Student: The target is a plasmid stabilization protein from Spirosomataceae, and the sequence may be one domain of it. The binder is a minibinder of 88 residues. How does the starting design sit on its target?

Target sequence: MKVEFDESFEKSIKKLKDPKIKAKLIDLIELLEEVNTVQTIPNIKKMQGFQSFYRIRMGDYRVGFELTDPTTILLIMVAHRKEIYRYFP
Starting design: MKFDYLTKKEAEKLIEYSFKQLRKLKKIYRKYVKKMSEDDRDDIENSLQYYLNVILALGSQHYDKEKKKKFKKRAENIIKEAFEADDE

The two are predicted to dock like this:
């Protein structure tokens, strides 16, 4: 799928200090580019009450995105599971 | 999340219900967070955020900025208190 980065996602990456989490995020982004549908993404959940917002579990971190059309993922946030509710959606 | 079709009285009932659900979910989370599966923990965390989002939408659509801020702070404090049990 086409992967785009929101400004908020770019800022959230800068807060990541653990290189292992950064490496996992890069692997996830590569997977997102390869998939044809969000349904094949492991550990994904649709955000209740929203039409096109999703959350991916990546260890103790969460990656939030919007499906802006059927083939385009807009990455919005990466944050710890205990923090993401403050920033996403 | 659109709630602008609600009357103010209906919005008040739904926001009270949403706070009740947040407090209920907090109690469950605190009691079981260290014993539950990662999937169950994630499900409860998603439900906590759902009711926060309901409260924020109602606050934005039916109340002034001061009331919206108070609702946000109250709801986020409940979620923070839930997470504190996972820090212990």
């Amino acid at each position: 799928m086409k992967v785009e980065f929101d400004e908020s996602f770019e800022k959230s990456i800068k807060k990541l200090k653990d290189p292992k989490i950064k490496a996992k995020l890069i692997d996830l982004i590569e997977l997102l580019e390869e998939v044809n549908t969000v349904q094949t993404i492991p550990n994904i959940k649709k955000m209740q009450g929203f039409q096109s917002f999703y959350r991916i579990r990546m260890g103790d971190y969460r990656v939030g995105f919007e499906l802006t059309d059927p083939t385009t993922i807009l990455l919005i946030m990466v944050a710890h599971r205990k923090e993401i509710y403050r920033y996403f959606p | 999340m659109k709630f602008d079709y609600l009357t103010k009285k209906e919005a008040e009932k739904l926001i009270e219900y949403s706070f009740k659900q947040l407090r209920k979910l907090k109690k469950i989370y605190r009691k079981y967070v260290k014993k539950m599966s990662e999937d169950d923990r994630d499900d409860i965390e998603n439900s906590l955020q759902y009711y926060l989002n309901v409260i924020l939408a109602l606050g934005s659509q039916h109340y002034d900025k001061e009331k919206k801020k108070k609702f946000k702070k109250r709801a986020e404090n409940i979620i923070k208190e839930a997470f504190e049990a996972d820090d212990e």

Tutor: Mostly through its second and third helices. On helix 2, a run of acids (Asp39, Asp42, Asp43 and Glu45) forms salt bridges with the target's Lys45, Arg55, Arg57, Arg62 and Arg81, while the binder's Arg41 pairs with the target's Asp60. Further along, Gln49 and Leu52 lie against the target's Tyr85, and Asn53 meets its Phe50. Helix 3 brings Glu76, Ile79 and Phe83 to Tyr85, and its Asp86 and Asp87 reach the target's Lys82. From helix 1, Tyr29 hydrogen-bonds to the target's Arg81. The structures and the binding outcomes we discuss all come from computation; nothing here was measured in a laboratory.

Student: Take methionine in place of Tyr50 on helix 2, together with leucine in place of Lys80 on helix 3. How does that mutant do?

Tutor: It comes out behind in the prediction, by a plain margin, so the starting design remains the parent. Methionine still rests on the target's Gln48, as Tyr50 did, and residue 80 has only slight contact with Tyr85 either way. Around them, the binder's acids trade partners among Lys45 and Arg57. The contacts don't clearly explain the drop, though losing an aromatic ring at position 50 may contribute.

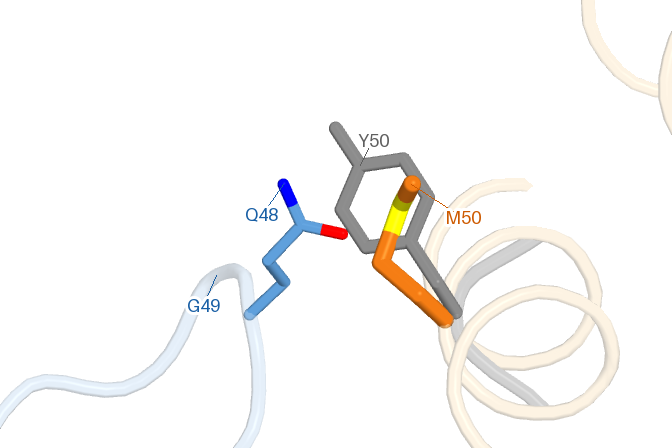
Methionine in place of Tyr50, with the old side chain in gray, the new one in orange and the target's Gln48 and Gly49 in blue. Dashes in these pictures mark polar contacts in a single prediction; the text goes by what most predictions agree on, which may be fewer bonds.

Student: Next, alanine in place of Gln49 and leucine in place of Asn53, both on helix 2?

Tutor: Predicted binding is much weaker, and the parent stands. Gln49 packs on the target's Met47 and Tyr85 and hydrogen-bonds to Arg55 and to the backbone of Phe88. Alanine keeps only a light touch on Tyr85. Leucine at 53 still covers Phe50 and adds Pro89. The likely reason for the loss is that alanine is too short and nonpolar to replace glutamine's hydrogen bonds, but the two swaps were made together.

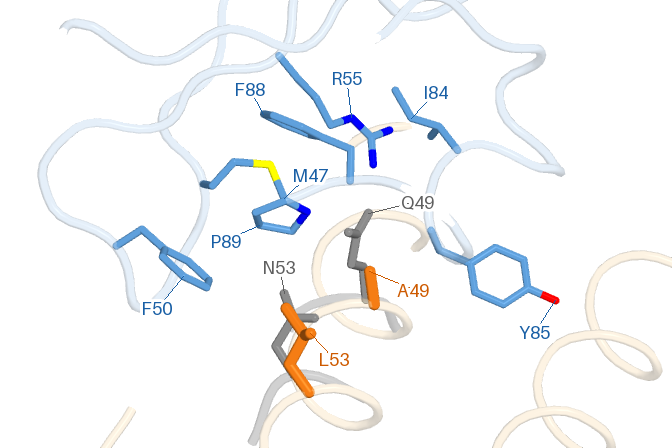
Alanine in place of Gln49 and leucine in place of Asn53, near the target's Met47, Phe50, Arg55, Ile84, Tyr85, Phe88 and Pro89.

Student: What about isoleucine in place of Asp39 and glutamic acid in place of Asp43, again on helix 2?

Tutor: This mutant breaks even in the prediction, so neither swap is carried forward. Asp39 gives up its salt bridge with the target's Arg57, since isoleucine has no charge to offer. Glutamic acid at 43 keeps the one with Lys45. Meanwhile the binder's Glu38 picks up a salt bridge with Arg57, which may be why the lost charge costs so little.

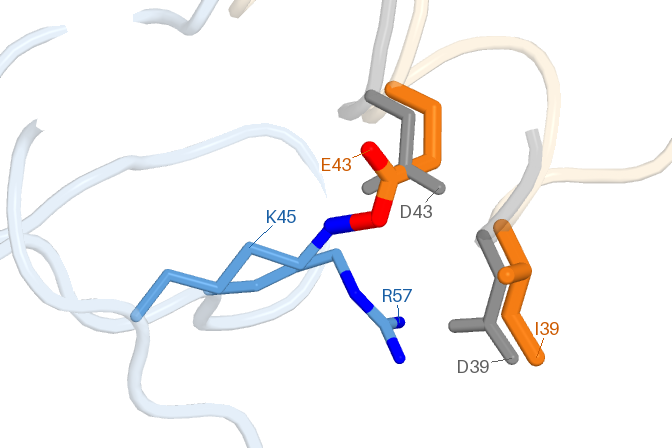
Isoleucine in place of Asp39 and glutamic acid in place of Asp43, near the target's Lys45 and Arg57.

Student: Now leucine in place of Asn46 on helix 2, with tyrosine in place of Phe83 on helix 3?

Tutor: It underperforms badly in silico, and the parent is unchanged. Asn46 hydrogen-bonds to the target's Arg55; leucine can't, and packs on Tyr85 instead. Tyrosine at 83 stays on Lys82 but loses Tyr85. The whole binder also shifts, and Arg41 loses its salt bridge with Asp60. Swapping a polar side chain for a greasy one beside an arginine is a plausible cause, though the pair doesn't show which swap does the harm.

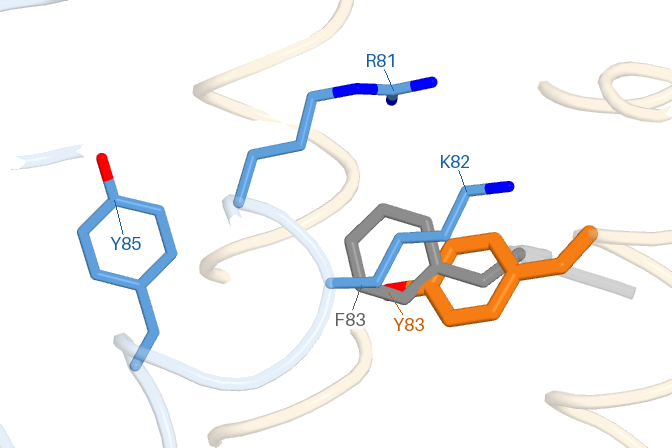
Tyrosine in place of Phe83, near the target's Arg81, Lys82 and Tyr85.

Student: Suppose tyrosine goes in place of Phe83 again, this time with phenylalanine in place of Glu76, also on helix 3?

Tutor: This double mutant comes out plainly ahead in the prediction and becomes the new parent, with both swaps carried forward. Glu76 packs on the target's Tyr85; phenylalanine does too, and also reaches Arg86. Tyrosine at 83 holds both Lys82 and Tyr85, as phenylalanine did. One salt bridge, from Asp42 to Arg55, drops out. A reasonable inference is that an aromatic ring suits the neighborhood of Tyr85 better than an acid does, but the gain belongs to the pair.

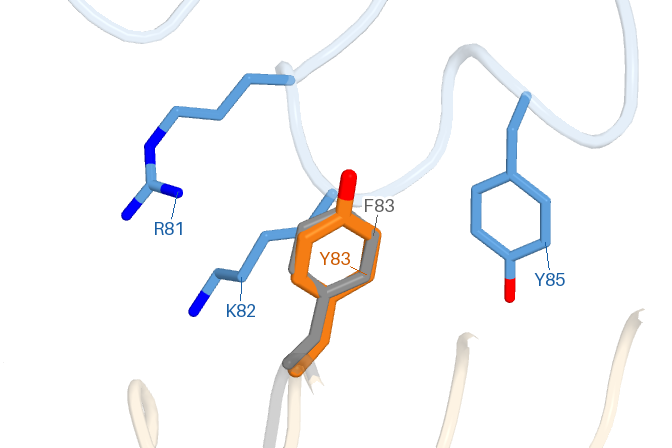
Tyrosine in place of Phe83, near the target's Arg81, Lys82 and Tyr85.

Student: From that parent, tryptophan in place of Asp43 on helix 2 and aspartic acid in place of Tyr83 on helix 3?

Tutor: The calculation strongly disfavors it, and the parent holds its place. Asp43 has a salt bridge with the target's Lys45, while tryptophan finds no steady partner. Aspartic acid at 83 still sits against Lys82 but no longer packs on Tyr85. Each swap removes something: a charge facing a lysine in one case, a ring beside Tyr85 in the other. Either loss could weaken predicted binding.

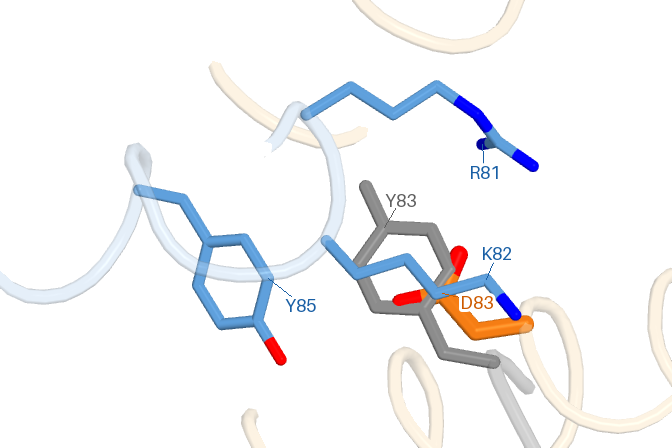
Aspartic acid in place of Tyr83, near the target's Arg81, Lys82 and Tyr85.

Student: And arginine in place of Asn53 on helix 2, with phenylalanine in place of Lys80 on helix 3?

Tutor: Predicted binding is far weaker, and the parent stays. The model doesn't settle on a reliable way to dock this mutant, so there are no new contacts to interpret. In the parent, Asn53 packs on the target's Phe50, and Lys80 only grazes Tyr85 and Arg86. Arginine does bring a positive charge to a target surface already rich in them, which may hurt, but the contacts can't confirm it.

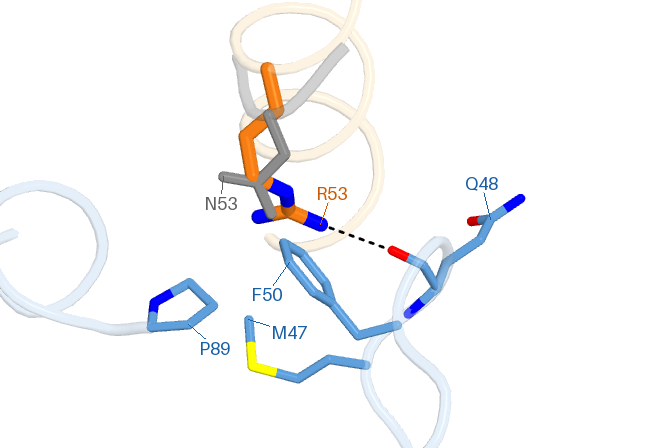
Arginine in place of Asn53, near the target's Met47, Gln48, Phe50 and Pro89.

Student: Then aspartic acid in place of Phe76 and tryptophan in place of Tyr83, both on helix 3?

Tutor: That one falls far behind in the prediction, leaving the parent as it was. Phe76 packs on the target's Tyr85 and Arg86, while aspartic acid has only marginal contact with Tyr85. Tryptophan keeps tyrosine's contacts with Lys82 and Tyr85 and adds a hydrogen bond to the backbone of Lys82. Since position 83 loses no contact, the missing ring at 76 is the likelier culprit, though the pair can't prove it.

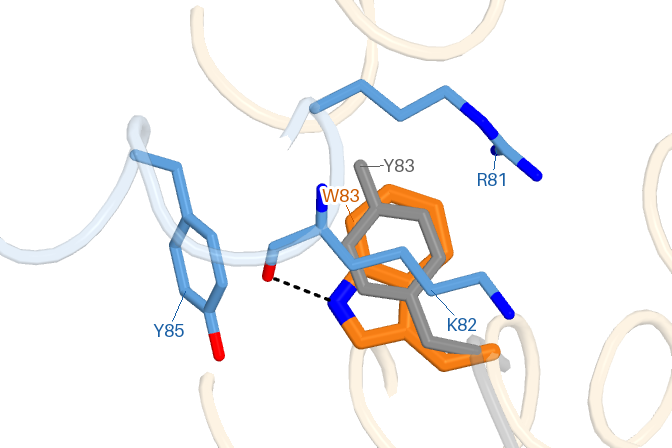
Tryptophan in place of Tyr83, near the target's Arg81, Lys82 and Tyr85.

Student: How about arginine in place of Tyr29 on helix 1 and methionine in place of Ile79 on helix 3?

Tutor: It is heavily disfavored by the calculation, and the parent remains. Tyr29 hydrogen-bonds to the target's Arg81; arginine there puts like charges close together. The binder's Arg41 also loses its contacts with Asp60 and Arg81. Methionine at 79 still packs on Tyr85, as isoleucine did. Repulsion between the two arginines is the probable reason, with the usual caution about paired swaps.

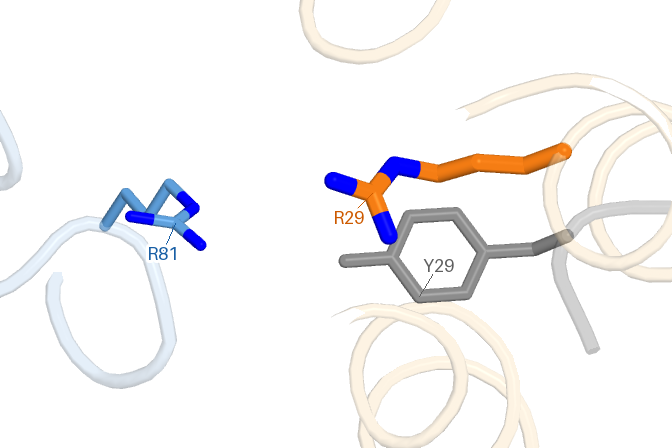
Arginine in place of Tyr29, near the target's Arg81.

Student: What if phenylalanine replaces both Gln49 and Leu52 on helix 2?

Tutor: This mutant underperforms in silico, plainly though not drastically, and isn't kept. Both rings pack on the target's Tyr85. But phenylalanine in place of Gln49 loses Met47 and the hydrogen bond to the backbone of Phe88. Elsewhere, Glu45 loses its salt bridge with Arg62, while Asp42 gains one with Arg55. It seems that extra ring surface doesn't make up for glutamine's polar contact.

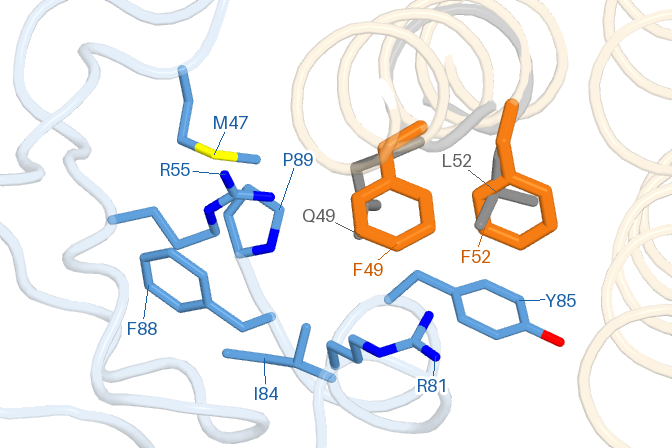
Phenylalanine in place of Gln49 and of Leu52, near the target's Met47, Arg55, Arg81, Ile84, Tyr85, Phe88 and Pro89.

Student: Next, phenylalanine in place of Met1, in the loop at the start of the chain, and glycine in place of Glu38 on helix 2?

Tutor: Predicted binding is much weaker, so the parent carries on. Phenylalanine at position 1 keeps the target's Gly49 and adds Phe50. At 38, the backbone hydrogen bond to Arg57 fades to a slight touch. Arg41 loses Asp60, and Gln49 loses its hydrogen bond to the backbone of Phe88. Glycine tends to loosen helices, which could explain contacts slipping along helix 2.

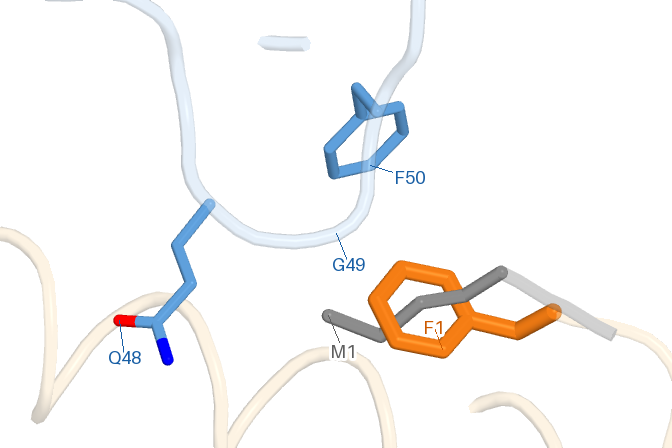
Phenylalanine in place of Met1, near the target's Gln48, Gly49 and Phe50.

Student: Lysine in place of Asp42 and glycine in place of Asn46, both on helix 2?

Tutor: It lands far behind in the prediction, and the parent is untouched. Asp42 makes salt bridges with the target's Lys45 and Arg62; lysine instead crowds Arg57 with a like charge. Glycine at 46 loses the hydrogen bond to Arg55 and makes no steady contact. Neighboring salt bridges from Asp39, Arg41 and Asp43 vanish as well. Reversing a charge in the midst of basic residues is the most natural explanation.

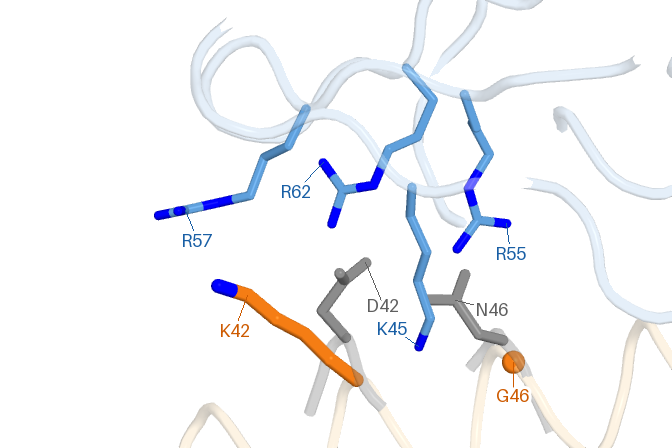
Lysine in place of Asp42 and glycine in place of Asn46, near the target's Lys45, Arg55, Arg57 and Arg62.

Student: Now threonine in place of Phe76 and phenylalanine in place of Tyr83, on helix 3?

Tutor: The calculation disfavors it by a plain margin, and both parent residues stay. Threonine still packs on the target's Tyr85 but loses Arg86. Phenylalanine at 83 touches Lys82 and Tyr85 just as tyrosine does. Asp42 even gains a salt bridge with Arg55. Threonine's smaller, non-aromatic side chain probably covers less of the target, although the swap at 83 could also play a part.

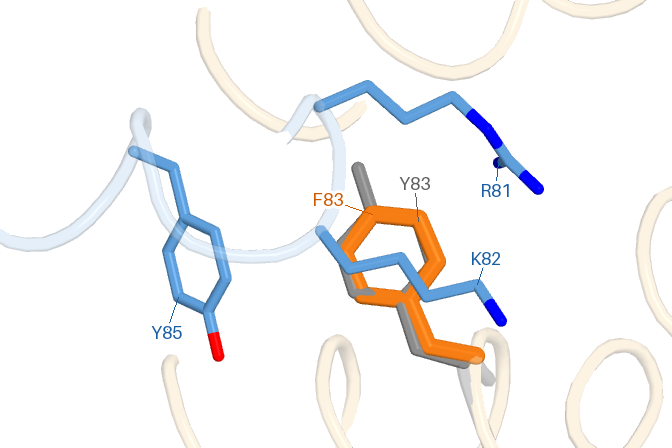
Phenylalanine in place of Tyr83, near the target's Arg81, Lys82 and Tyr85.

Student: And methionine in place of Leu52 on helix 2, with histidine in place of Tyr83 on helix 3?

Tutor: This one is plainly behind in silico, so the parent doesn't change. Yet methionine still packs on the target's Tyr85, and histidine keeps tyrosine's contacts while adding hydrogen bonds to Arg81 and Tyr85. On helix 2, Asp42 loses Lys45 just as Asp39 gains it. The contacts don't account for the weaker prediction, and it's more honest to leave it there.

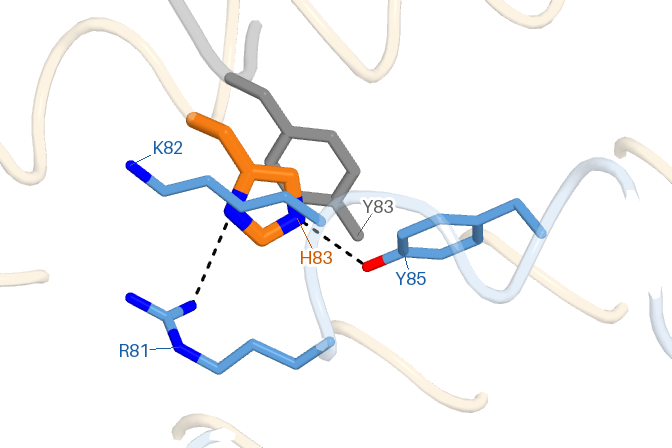
Histidine in place of Tyr83, near the target's Arg81, Lys82 and Tyr85.

Student: Lysine in place of Glu45 and arginine in place of Tyr50, both on helix 2?

Tutor: Predicted binding drops sharply, and the parent keeps its role. No trustworthy docked arrangement emerges, so only the old contacts can guide us. Glu45 forms salt bridges with the target's Arg62 and Arg81, and Tyr50 packs on Gln48. Lysine would face those arginines with the same charge, so repulsion is a fair guess.

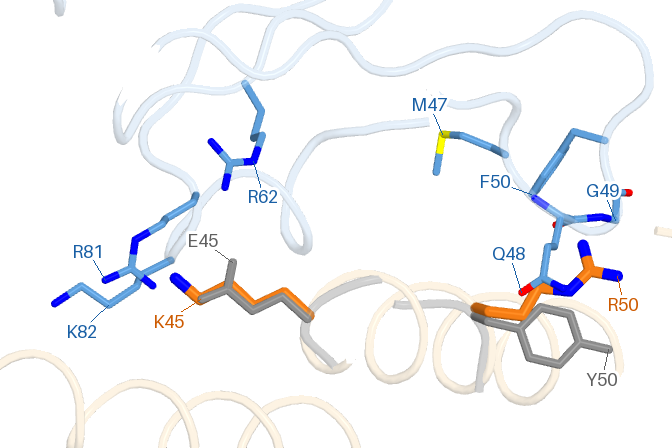
Lysine in place of Glu45 and arginine in place of Tyr50, laid onto the earlier design's pose, near the target's Met47, Gln48, Gly49, Phe50, Arg62, Arg81 and Lys82.

Student: Tryptophan in place of Arg41 and asparagine in place of Asp42, side by side on helix 2?

Tutor: It is far behind in the prediction, and neither swap is adopted. Tryptophan still packs on the target's Arg81 but gives up the salt bridge with Asp60. Asparagine, similar in size to aspartic acid but uncharged, only brushes Arg55, Arg57 and Arg62. The shared theme is lost charge pairing, which likely outweighs the new salt bridge from Glu45 to Arg55.

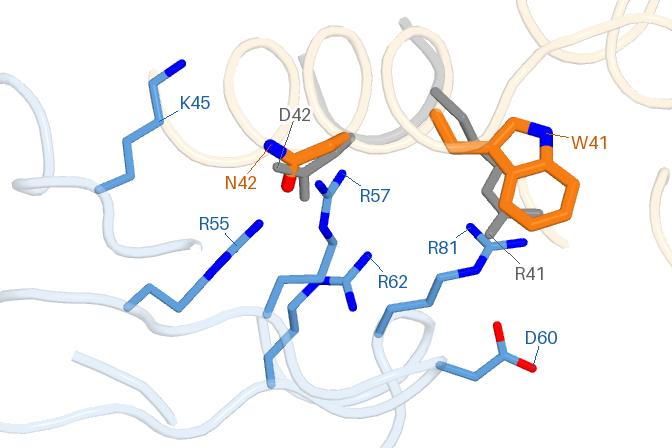
Tryptophan in place of Arg41 and asparagine in place of Asp42, near the target's Lys45, Arg55, Arg57, Asp60, Arg62 and Arg81.

Student: Glutamic acid in place of Lys13 on helix 1 and in place of Asp86 on helix 3?

Tutor: The mutant plainly outperforms the parent in silico and replaces it, so both swaps are carried forward. Asp86 has a salt bridge with the target's Arg81; glutamic acid keeps it and adds one with Lys82. Its longer side chain may help it serve both. Residue 13 makes no steady contact before or after, so its share in the gain is unknown.

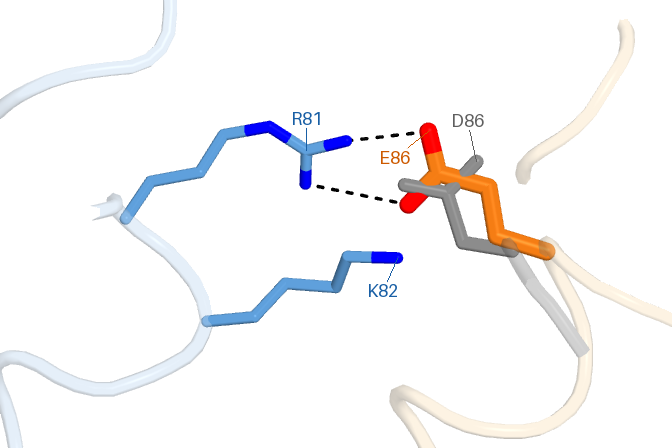
Glutamic acid in place of Asp86, near the target's Arg81 and Lys82.

Student: From this newest parent, tyrosine in place of Met1 in the loop and lysine in place of Tyr83 on helix 3?

Tutor: Predicted binding is far weaker, and the parent survives. The model again finds no dependable pose. What's at stake is Met1's packing on the target's Gly49 and Tyr83's on Lys82 and Tyr85. Lysine at 83 would set a positive charge near Lys82, a plausible source of trouble, but the blame can't be divided between the swaps.

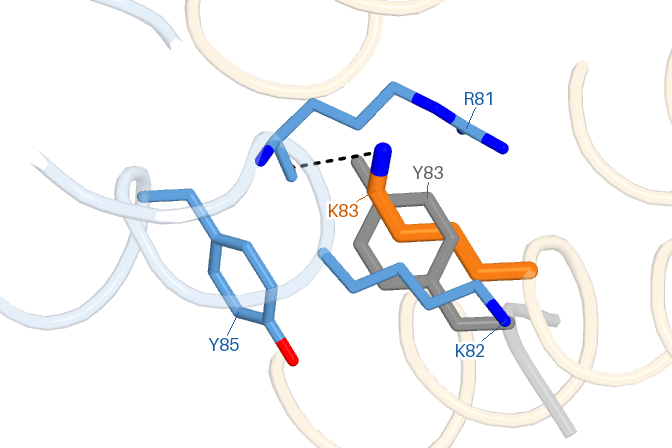
Lysine in place of Tyr83, near the target's Arg81, Lys82 and Tyr85.

Student: So which design is the overall best?

Tutor: The one with glutamic acid at 13 and 86, phenylalanine at 76 and tyrosine at 83. Its predicted binding is stronger than the starting design's, and its modelled interface is confident.

Final design: MKFDYLTKKEAEELIEYSFKQLRKLKKIYRKYVKKMSEDDRDDIENSLQYYLNVILALGSQHYDKEKKKKFKKRAFNIIKEAYEAEDE

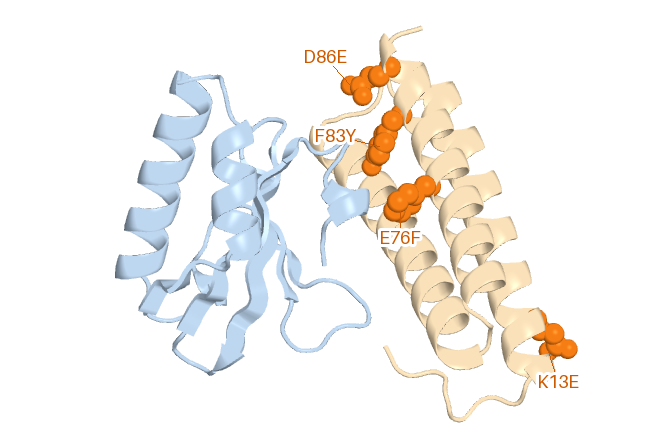
The whole final complex, with the target in pale blue, the binder in pale orange and the side chains that differ from the start as orange spheres.

Student: What, then, does this target want from a binder?

Tutor: The predictions favor acids on helix 2 facing the target's cluster of lysine and arginine. Asp42 looks most important, since both its charge-reversed and its neutral replacements fall far behind, though always with a partner swap. Glu45 and Asp43 fit the same pattern, and glutamic acid seems acceptable at 43. Asp39 appears more forgiving. Arg41 is the useful exception, a positive residue that pairs with the target's Asp60.

Beside the acids, polar side chains seem to suit positions 46 and 49: Asn46 reaches Arg55, Gln49 reaches the backbone of Phe88, and every replacement tried at either does worse in its pair. Around the target's Tyr85, the predictions favor nonpolar residues at 52 and 79 and an aromatic one at 76, where threonine and aspartic acid both sit in weaker mutants. Tyrosine works at 83 alongside Phe76, but no variant isolates its effect. At 86, an acid long enough to meet both Arg81 and Lys82 looks promising, with the swap at 13 still unseparated from it.

The thing to avoid is new positive charge facing the basic patch: the mutants with arginine at 29 or lysine at 42, 45 or 83 all fall far behind. Be wary, too, of trading helix 2's polar contacts for greasy bulk. And a tidy set of contacts is no guarantee, as histidine at 83 shows.